Shaping a nanobody against a Spiroplasma YtpR protein

The target was a YtpR family tRNA-binding protein, or possibly one domain of it, from an unclassified Spiroplasma. The site combined loops, strands and a helical stretch, with both hydrophobic and charged side chains on offer. Every structure and binding effect described here was computed rather than measured.

The target sequence: MGCSLLFGVQSFPFNINQQPQFIVGKILERKKHPNSDKLNICQVDIGLSTEQIICGADNCDIGQLVVVARVGAIMPSCLKIVPSELRGIISNGMLCSERELGLPITIIGKKIMLLSKQQYHLGNSFWKEYYNGQN

The starting nanobody: QVQLVQSGGGLVQAGGSLRLSCAASVRLGSRYFMGWYRQAPGKQRELVADINGGGIANYADSGKGRFTISRDNAKNTVYLQMNRLKPEDTAVYYCHAERIGNYGEEAWGQGTQVTVSS

Modelled complex:
Amino acid sequence: MGCSLLFGVQSFPFNINQQPQFIVGKILERKKHPNSDKLNICQVDIGLSTEQIICGADNCDIGQLVVVARVGAIMPSCLKIVPSELRGIISNGMLCSERELGLPITIIGKKIMLLSKQQYHLGNSFWKEYYNGQN
Amino acid sequence: QVQLVQSGGGLVQAGGSLRLSCAASVRLGSRYFMGWYRQAPGKQRELVADINGGGIANYADSGKGRFTISRDNAKNTVYLQMNRLKPEDTAVYYCHAERIGNYGEEAWGQGTQVTVSS
């Protein structure tokens, strides 16, 4: 049902309507984290709101469309996303990599998944648009 | 600070099997990928396999079909079962743990030699 054995076998108990917490977002701002050389503080538009999300990926650049796991999302790893404090700064979500989403890995390194503006639309469900593109 | 303690490895004849184990010093839970990399002399370190907290595994082509990664979250341990070993599998094998979210938090084991003789 939730995060169980099914996540490990492609049969991720996956109803597209049950995964609304993975949203196509757009990075509006990025500042270096004051307490880490590796982290950035991102302001991410998710359509209905803007969320502050800490990200350490090399490619979290302004203007990129990204996959946002909102607070309350359950990752394929079975981690529940909650507000987190990362070196004194609050992060209200996660910018996801292919690896973290359980997808085939096409990019090596500390990279988040970047979304094509032709297929993905700000504020929409990532999984719905991902599977529509698989048709 | 996460410490990874490896065991297993050694010398084996081609066609043989080995099982590598790696235990973490603290509970990692579903927040971490765990896995194995290897480095042969004169080559760069390469991924062999990793596995997330939900049991989703990823395998490099070189060991696909012969190697199986598994994870026991209760024991904070990851295993690599290596079957039908070939001389080209000879390398130092490193356990790896990496926190999801690209926060730069990771740990490496000390390495263990695997030598496959013909």

Residues were numbered sequentially along each chain, without an antibody numbering scheme. In the starting model, the binder's Asp50 and Glu98 formed salt bridges with target Arg99, while binder Phe33 lay against target Arg99 and Glu100. Each mutant was built from and compared with the parent sequence, meaning the best design up to that point.

The I100V change in CDR3 was predicted to leave binding about the same. Valine, one carbon shorter than isoleucine, still rested on target Leu79, Met94 and Glu100, so either branched hydrophobic side chain seemed to suit the spot. The parent sequence kept Ile100.

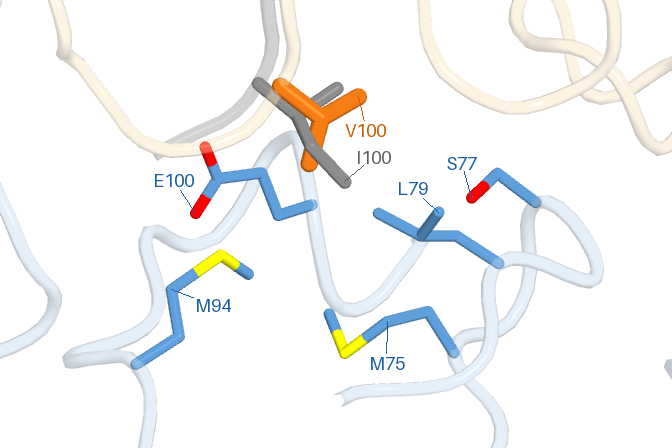
I100V near target Leu79, Met94 and Glu100, with the old side chain in gray, the new one in orange and target residues in blue. Dashes in these pictures mark polar contacts in a single prediction; the discussion ignores those that don't recur across predictions.

A mutant combining G53T in CDR2 with G101D in CDR3 was predicted to bind far worse. Binder Gly53 had only grazed target Ser77, while the backbone of Gly101 had hydrogen-bonded to target Glu100. The mutant could not be placed reliably. An aspartate might have repelled that glutamate, but the threonine could also have contributed.

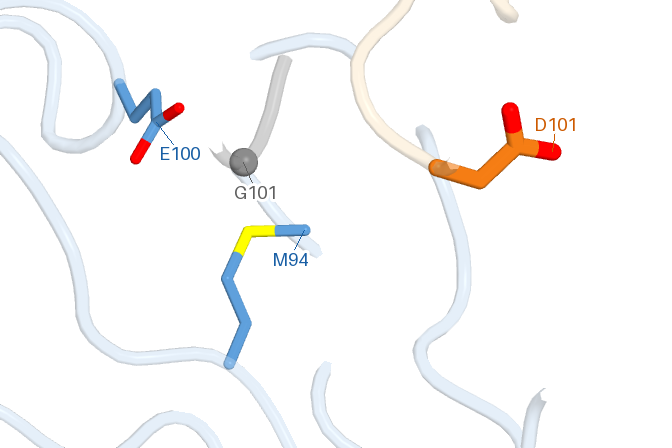
G101D near target Met94 and Glu100, with the mutant laid onto the parent's pose.

Together, S30Q in CDR1 and N102W in CDR3 were computed to be unfavorable. Binder Ser30 had contacted target Ser77 and Cys78, and Asn102 had sat against target Gly56 and Ala57, sharing a backbone hydrogen bond with Gly56. Both replacements added bulk, but with no trustworthy pose, neither could be singled out.

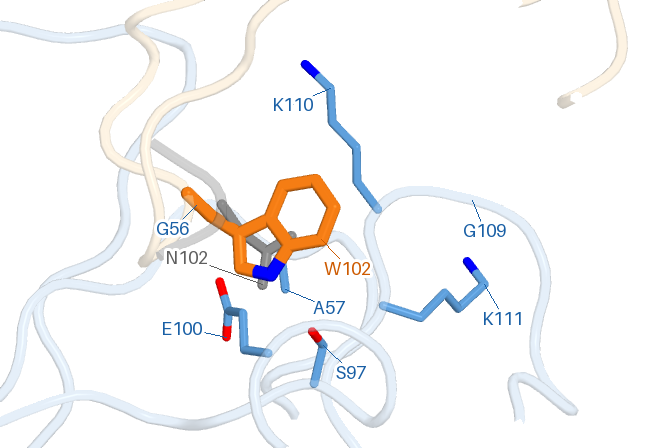
N102W beside target Gly56, Ala57, Lys110 and Lys111.

G104L, in CDR3, was predicted to diminish binding sharply. The glycine had only brushed target Lys38 and Lys110, and the leucine version found no dependable position. The loop may have needed glycine's small size or unusual backbone freedom.

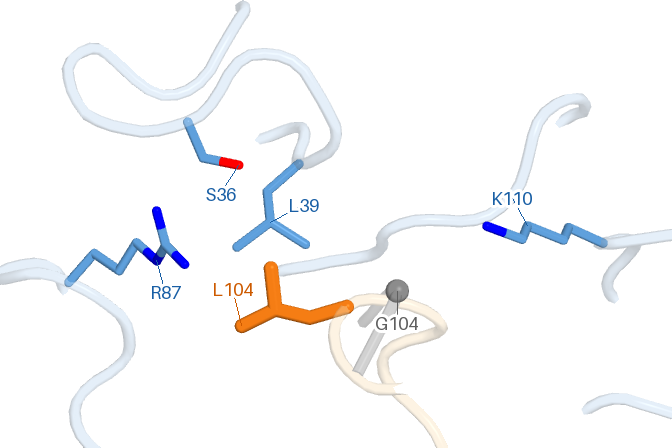
G104L near target Ser36, Leu39, Arg87 and Lys110.

With N102I, the modelled interface improved. Isoleucine preserved the backbone hydrogen bond to target Gly56 and the packing on Gly56 and Ala57, and it also reached target Lys110 and Lys111. Lysines have long hydrocarbon stems beneath their charged tips, which probably suited a compact hydrophobic neighbor. This mutant became the parent sequence.

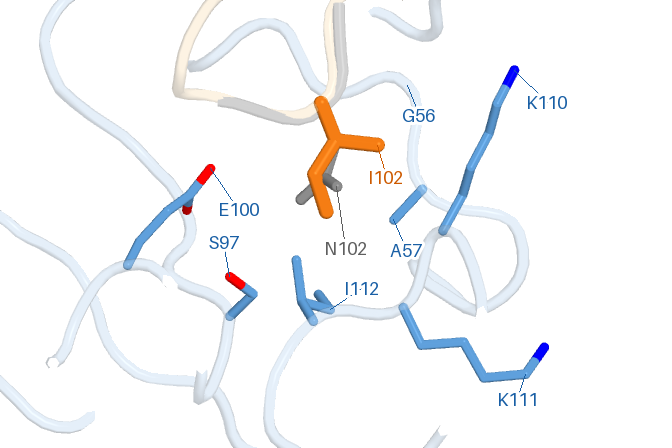
N102I among target Gly56, Ala57, Lys110 and Lys111.

The I100H mutant was expected to be a much weaker binder. Histidine gained a hydrogen bond to target Ser77 and still touched Leu79 and Glu100, but it gave up Met94. Binder Ser30 also lost its hydrogen bond to the backbone of target Ser77. The new polar contact apparently could not make up for the lost hydrophobic fit.

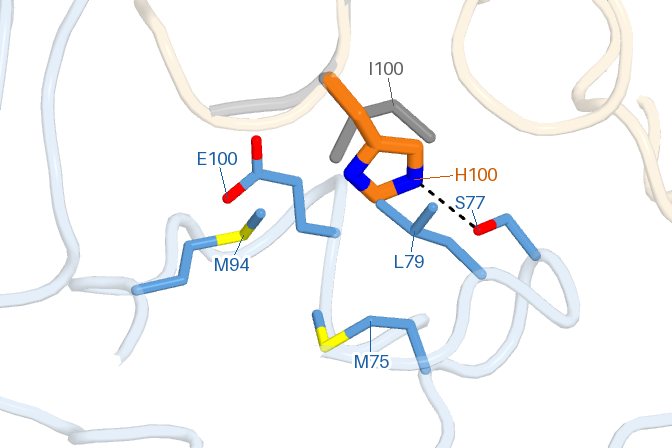
I100H near target Ser77, Leu79, Met94 and Glu100.

At the same position, I100F was also predicted to bind far worse. Where isoleucine had nestled against target Leu79, Met94 and Glu100, phenylalanine yielded no convincing complex. Hydrophobicity alone was evidently not enough: the valine, histidine and phenylalanine results suggested room for a branched aliphatic group but not a ring.

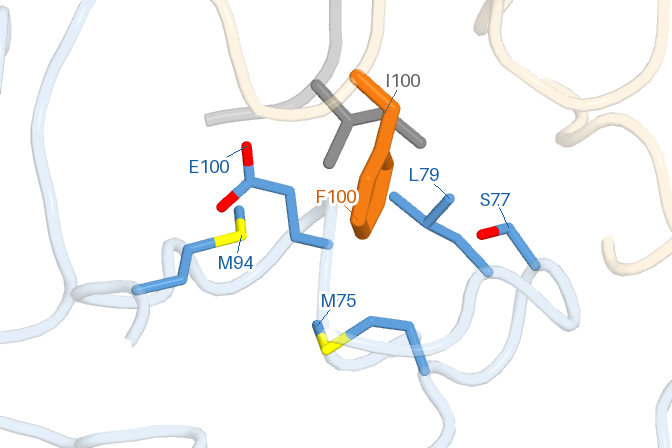
I100F near target Leu79, Met94 and Glu100.

The CDR2 change G54L was computed to be highly unfavorable. The glycine had formed a backbone-to-backbone hydrogen bond with target Ser77, and the mutant's placement was uncertain. Leucine was plausibly too large for so close an approach.

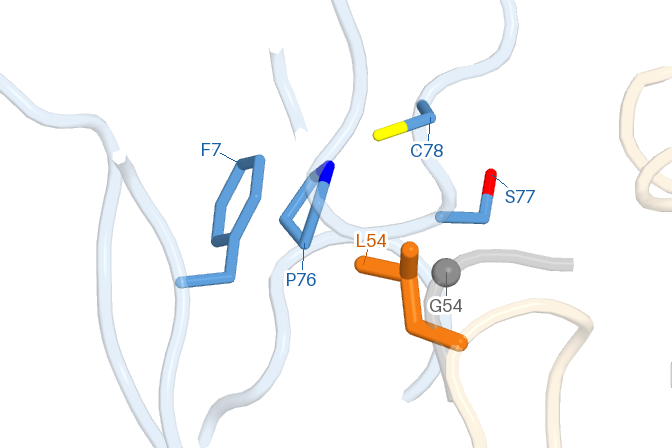
G54L beside target Pro76, Ser77 and Cys78.

Pairing G53Y with G54A was predicted to boost binding. Binder Tyr53 made only light contact with target Ser77 and Cys78. Ala54 packed against Ser77 in place of the glycine's backbone hydrogen bond, and binder Ser30 lost its bond to the Ser77 backbone. These contacts did not readily explain the gain, and neither change was tested alone. Both were carried into the parent sequence.

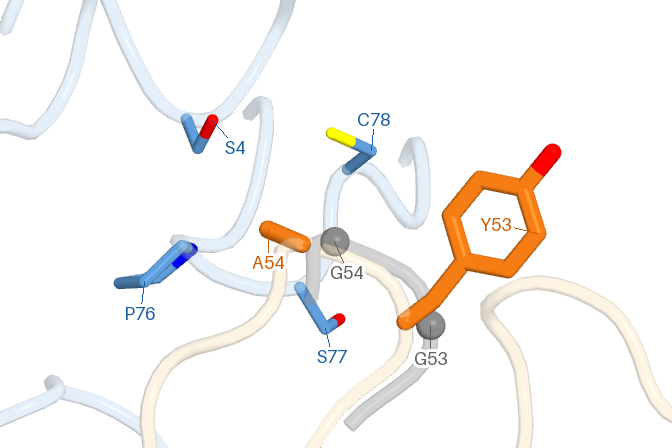
G53Y and G54A near target Pro76, Ser77 and Cys78.

When F33Y in CDR1 was combined with I100F, the modelled interface deteriorated severely. Binder Phe33 had covered target Arg99 and Glu100, and Ile100 now lay on target Met94 and Glu100. No reliable pose emerged. Since I100F had already fared badly alone, the result said little about tyrosine at position 33.

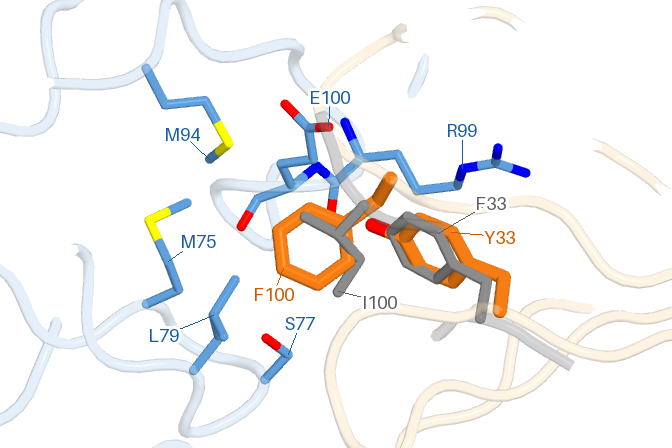
F33Y and I100F around target Met94, Arg99 and Glu100.

Shortening a CDR2 side chain with I56V was predicted to diminish binding. Isoleucine had leaned on target Pro76, whereas valine made no consistent contact with the target. The trim tolerated at position 100 seemed here to remove the reach needed to meet the proline ring.

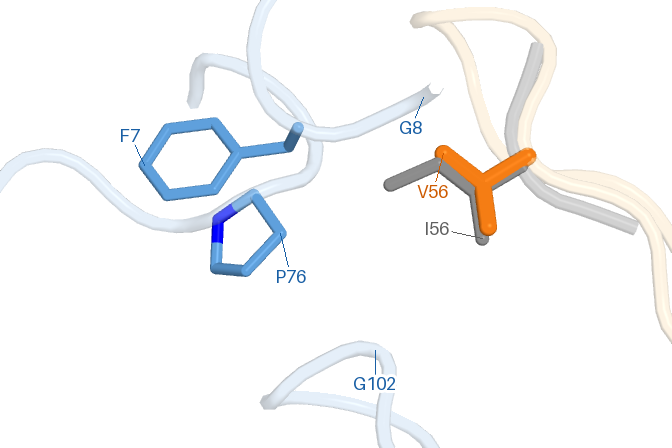
I56V near target Phe7 and Pro76.

A54S was computed to be roughly neutral. Serine retained alanine's packing on target Ser77 and added a hydrogen bond to the backbone of Pro76, while binder Gly104 lost a backbone hydrogen bond to target Lys38. The position appeared to accept a small side chain, polar or not. Ala54 stayed.

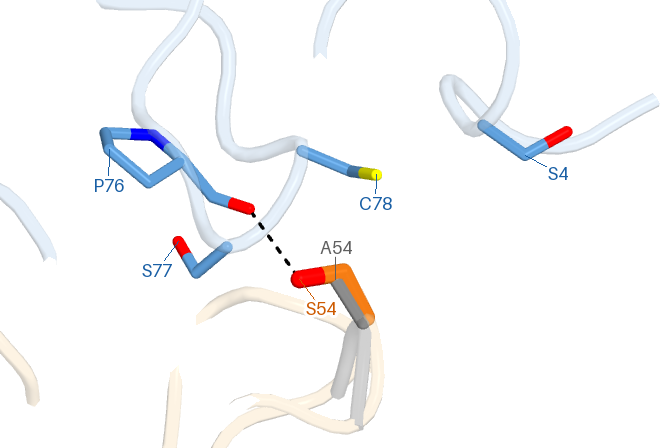
A54S beside target Pro76 and Ser77.

The CDR1 pair S30N and R31Q left predicted binding essentially unchanged. Asn30 kept serine's contacts with target Ser77, Cys78 and Leu79 and added a hydrogen bond to the Cys78 backbone. Gln31 settled against Leu79, which the arginine had only skimmed. Binder Gly104 again lost its bond to target Lys38, possibly offsetting these gains, and neither change was kept.

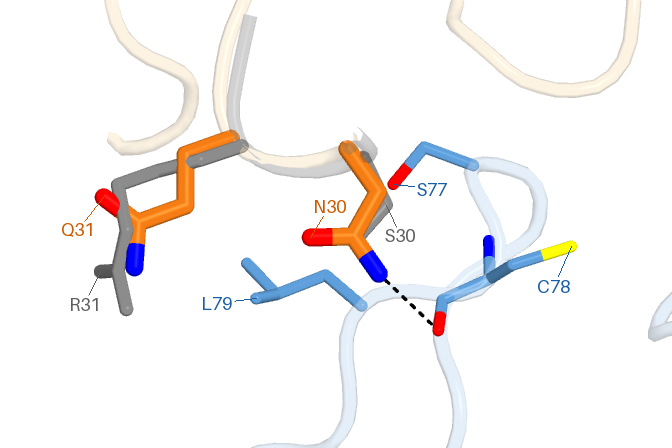
S30N and R31Q along target Ser77, Cys78 and Leu79.

Changing the binder's own Arg99 in CDR3, with R99Y, gave a mutant expected to be a far weaker binder. The arginine had made only glancing contact with target Leu86, and the mutant had no credible pose. Such slight contact did not explain the loss, though the arginine may have supported the loop's shape.

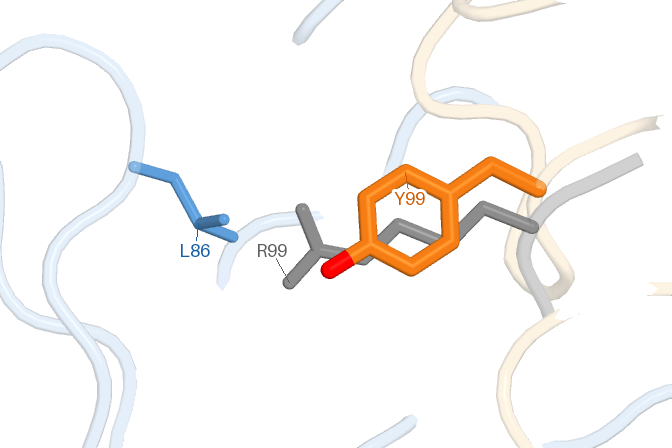
R99Y near target Leu86.

G101K was predicted to bind much worse. Lysine kept the backbone hydrogen bond to target Glu100, added hydrogen bonds to Ser84 and the Gly93 backbone, and touched Met94. However, the whole binder shifted: Ala54 left target Ser77, Ile102 lost its backbone bond to target Gly56, and Tyr103 left target Leu39. Making room for a side chain here seemed to cost more than the new contacts returned.

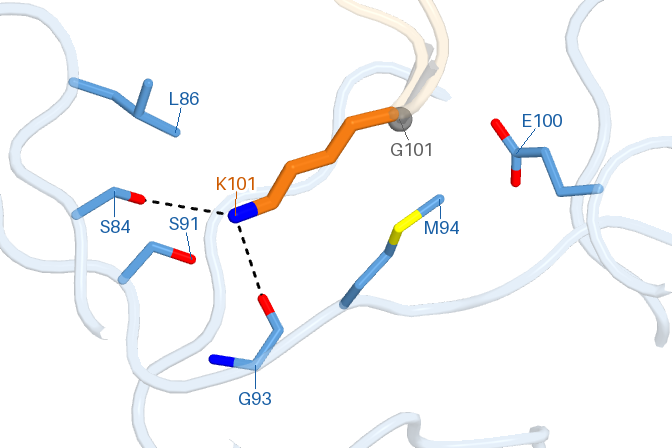
G101K among target Ser84, Gly93, Met94 and Glu100.

The combination of Y53I and Y103R was computed to be strongly unfavorable. Binder Tyr53 had been peripheral, but Tyr103 in CDR3 had rested on target Leu39, Leu86 and Met94. Putting a charge into that hydrophobic patch was the likelier problem, although the paired changes and an unreliable pose left this unproven.

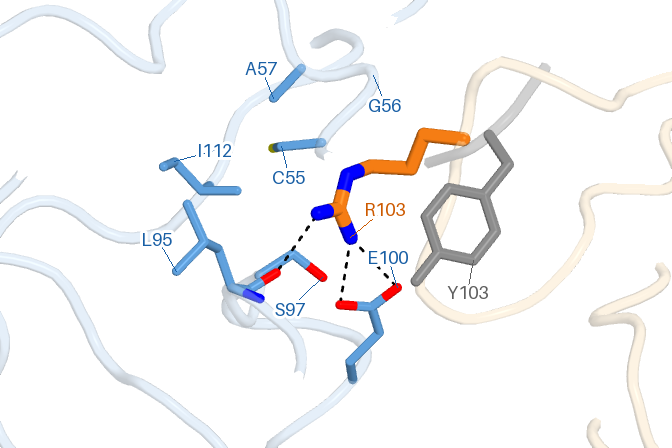
Y103R near target Cys55, Gly56, Ala57 and Glu100.

The best design overall carried N102I, G53Y and G54A. It was predicted to bind far better than the starting nanobody, with a confidently modelled interface.

Its sequence: QVQLVQSGGGLVQAGGSLRLSCAASVRLGSRYFMGWYRQAPGKQRELVADINYAGIANYADSGKGRFTISRDNAKNTVYLQMNRLKPEDTAVYYCHAERIGIYGEEAWGQGTQVTVSS

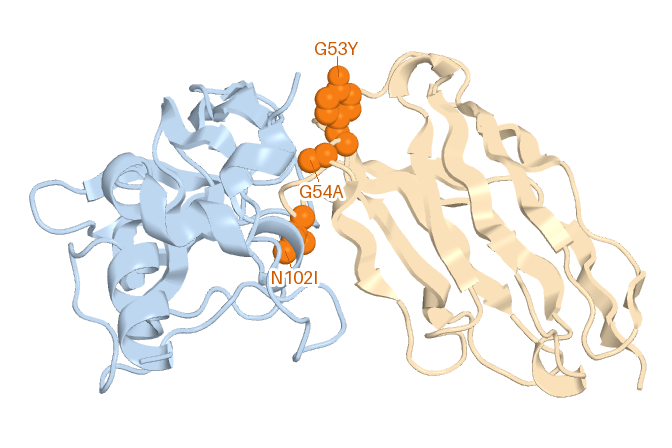
The final complex, with the target in pale blue, the binder in pale orange and side chains differing from the start as orange spheres.

Against this target, the predictions favored a closely fitting CDR3. That meant isoleucine or valine at binder position 100 against target Met94, and isoleucine at 102 beside target Gly56, Ala57 and Lys110. Glycines at 101 and 104 offered backbone hydrogen bonds to target Glu100 and Lys38, and Tyr103 covered the target's hydrophobic patch. In CDR2, they favored alanine or serine at 54, with Tyr53 alongside, and isoleucine at 56 to reach target Pro76. Binder Asp50, Glu98 and Phe33 met target Arg99 in both the starting and final models, though none was tested alone.

The predictions argued against rings at binder position 100, large side chains at 54, 101 or 104, a shorter one at 56, and tyrosine in place of the binder's Arg99. Extra hydrogen bonds brought no predicted benefit when they came at the expense of existing contacts.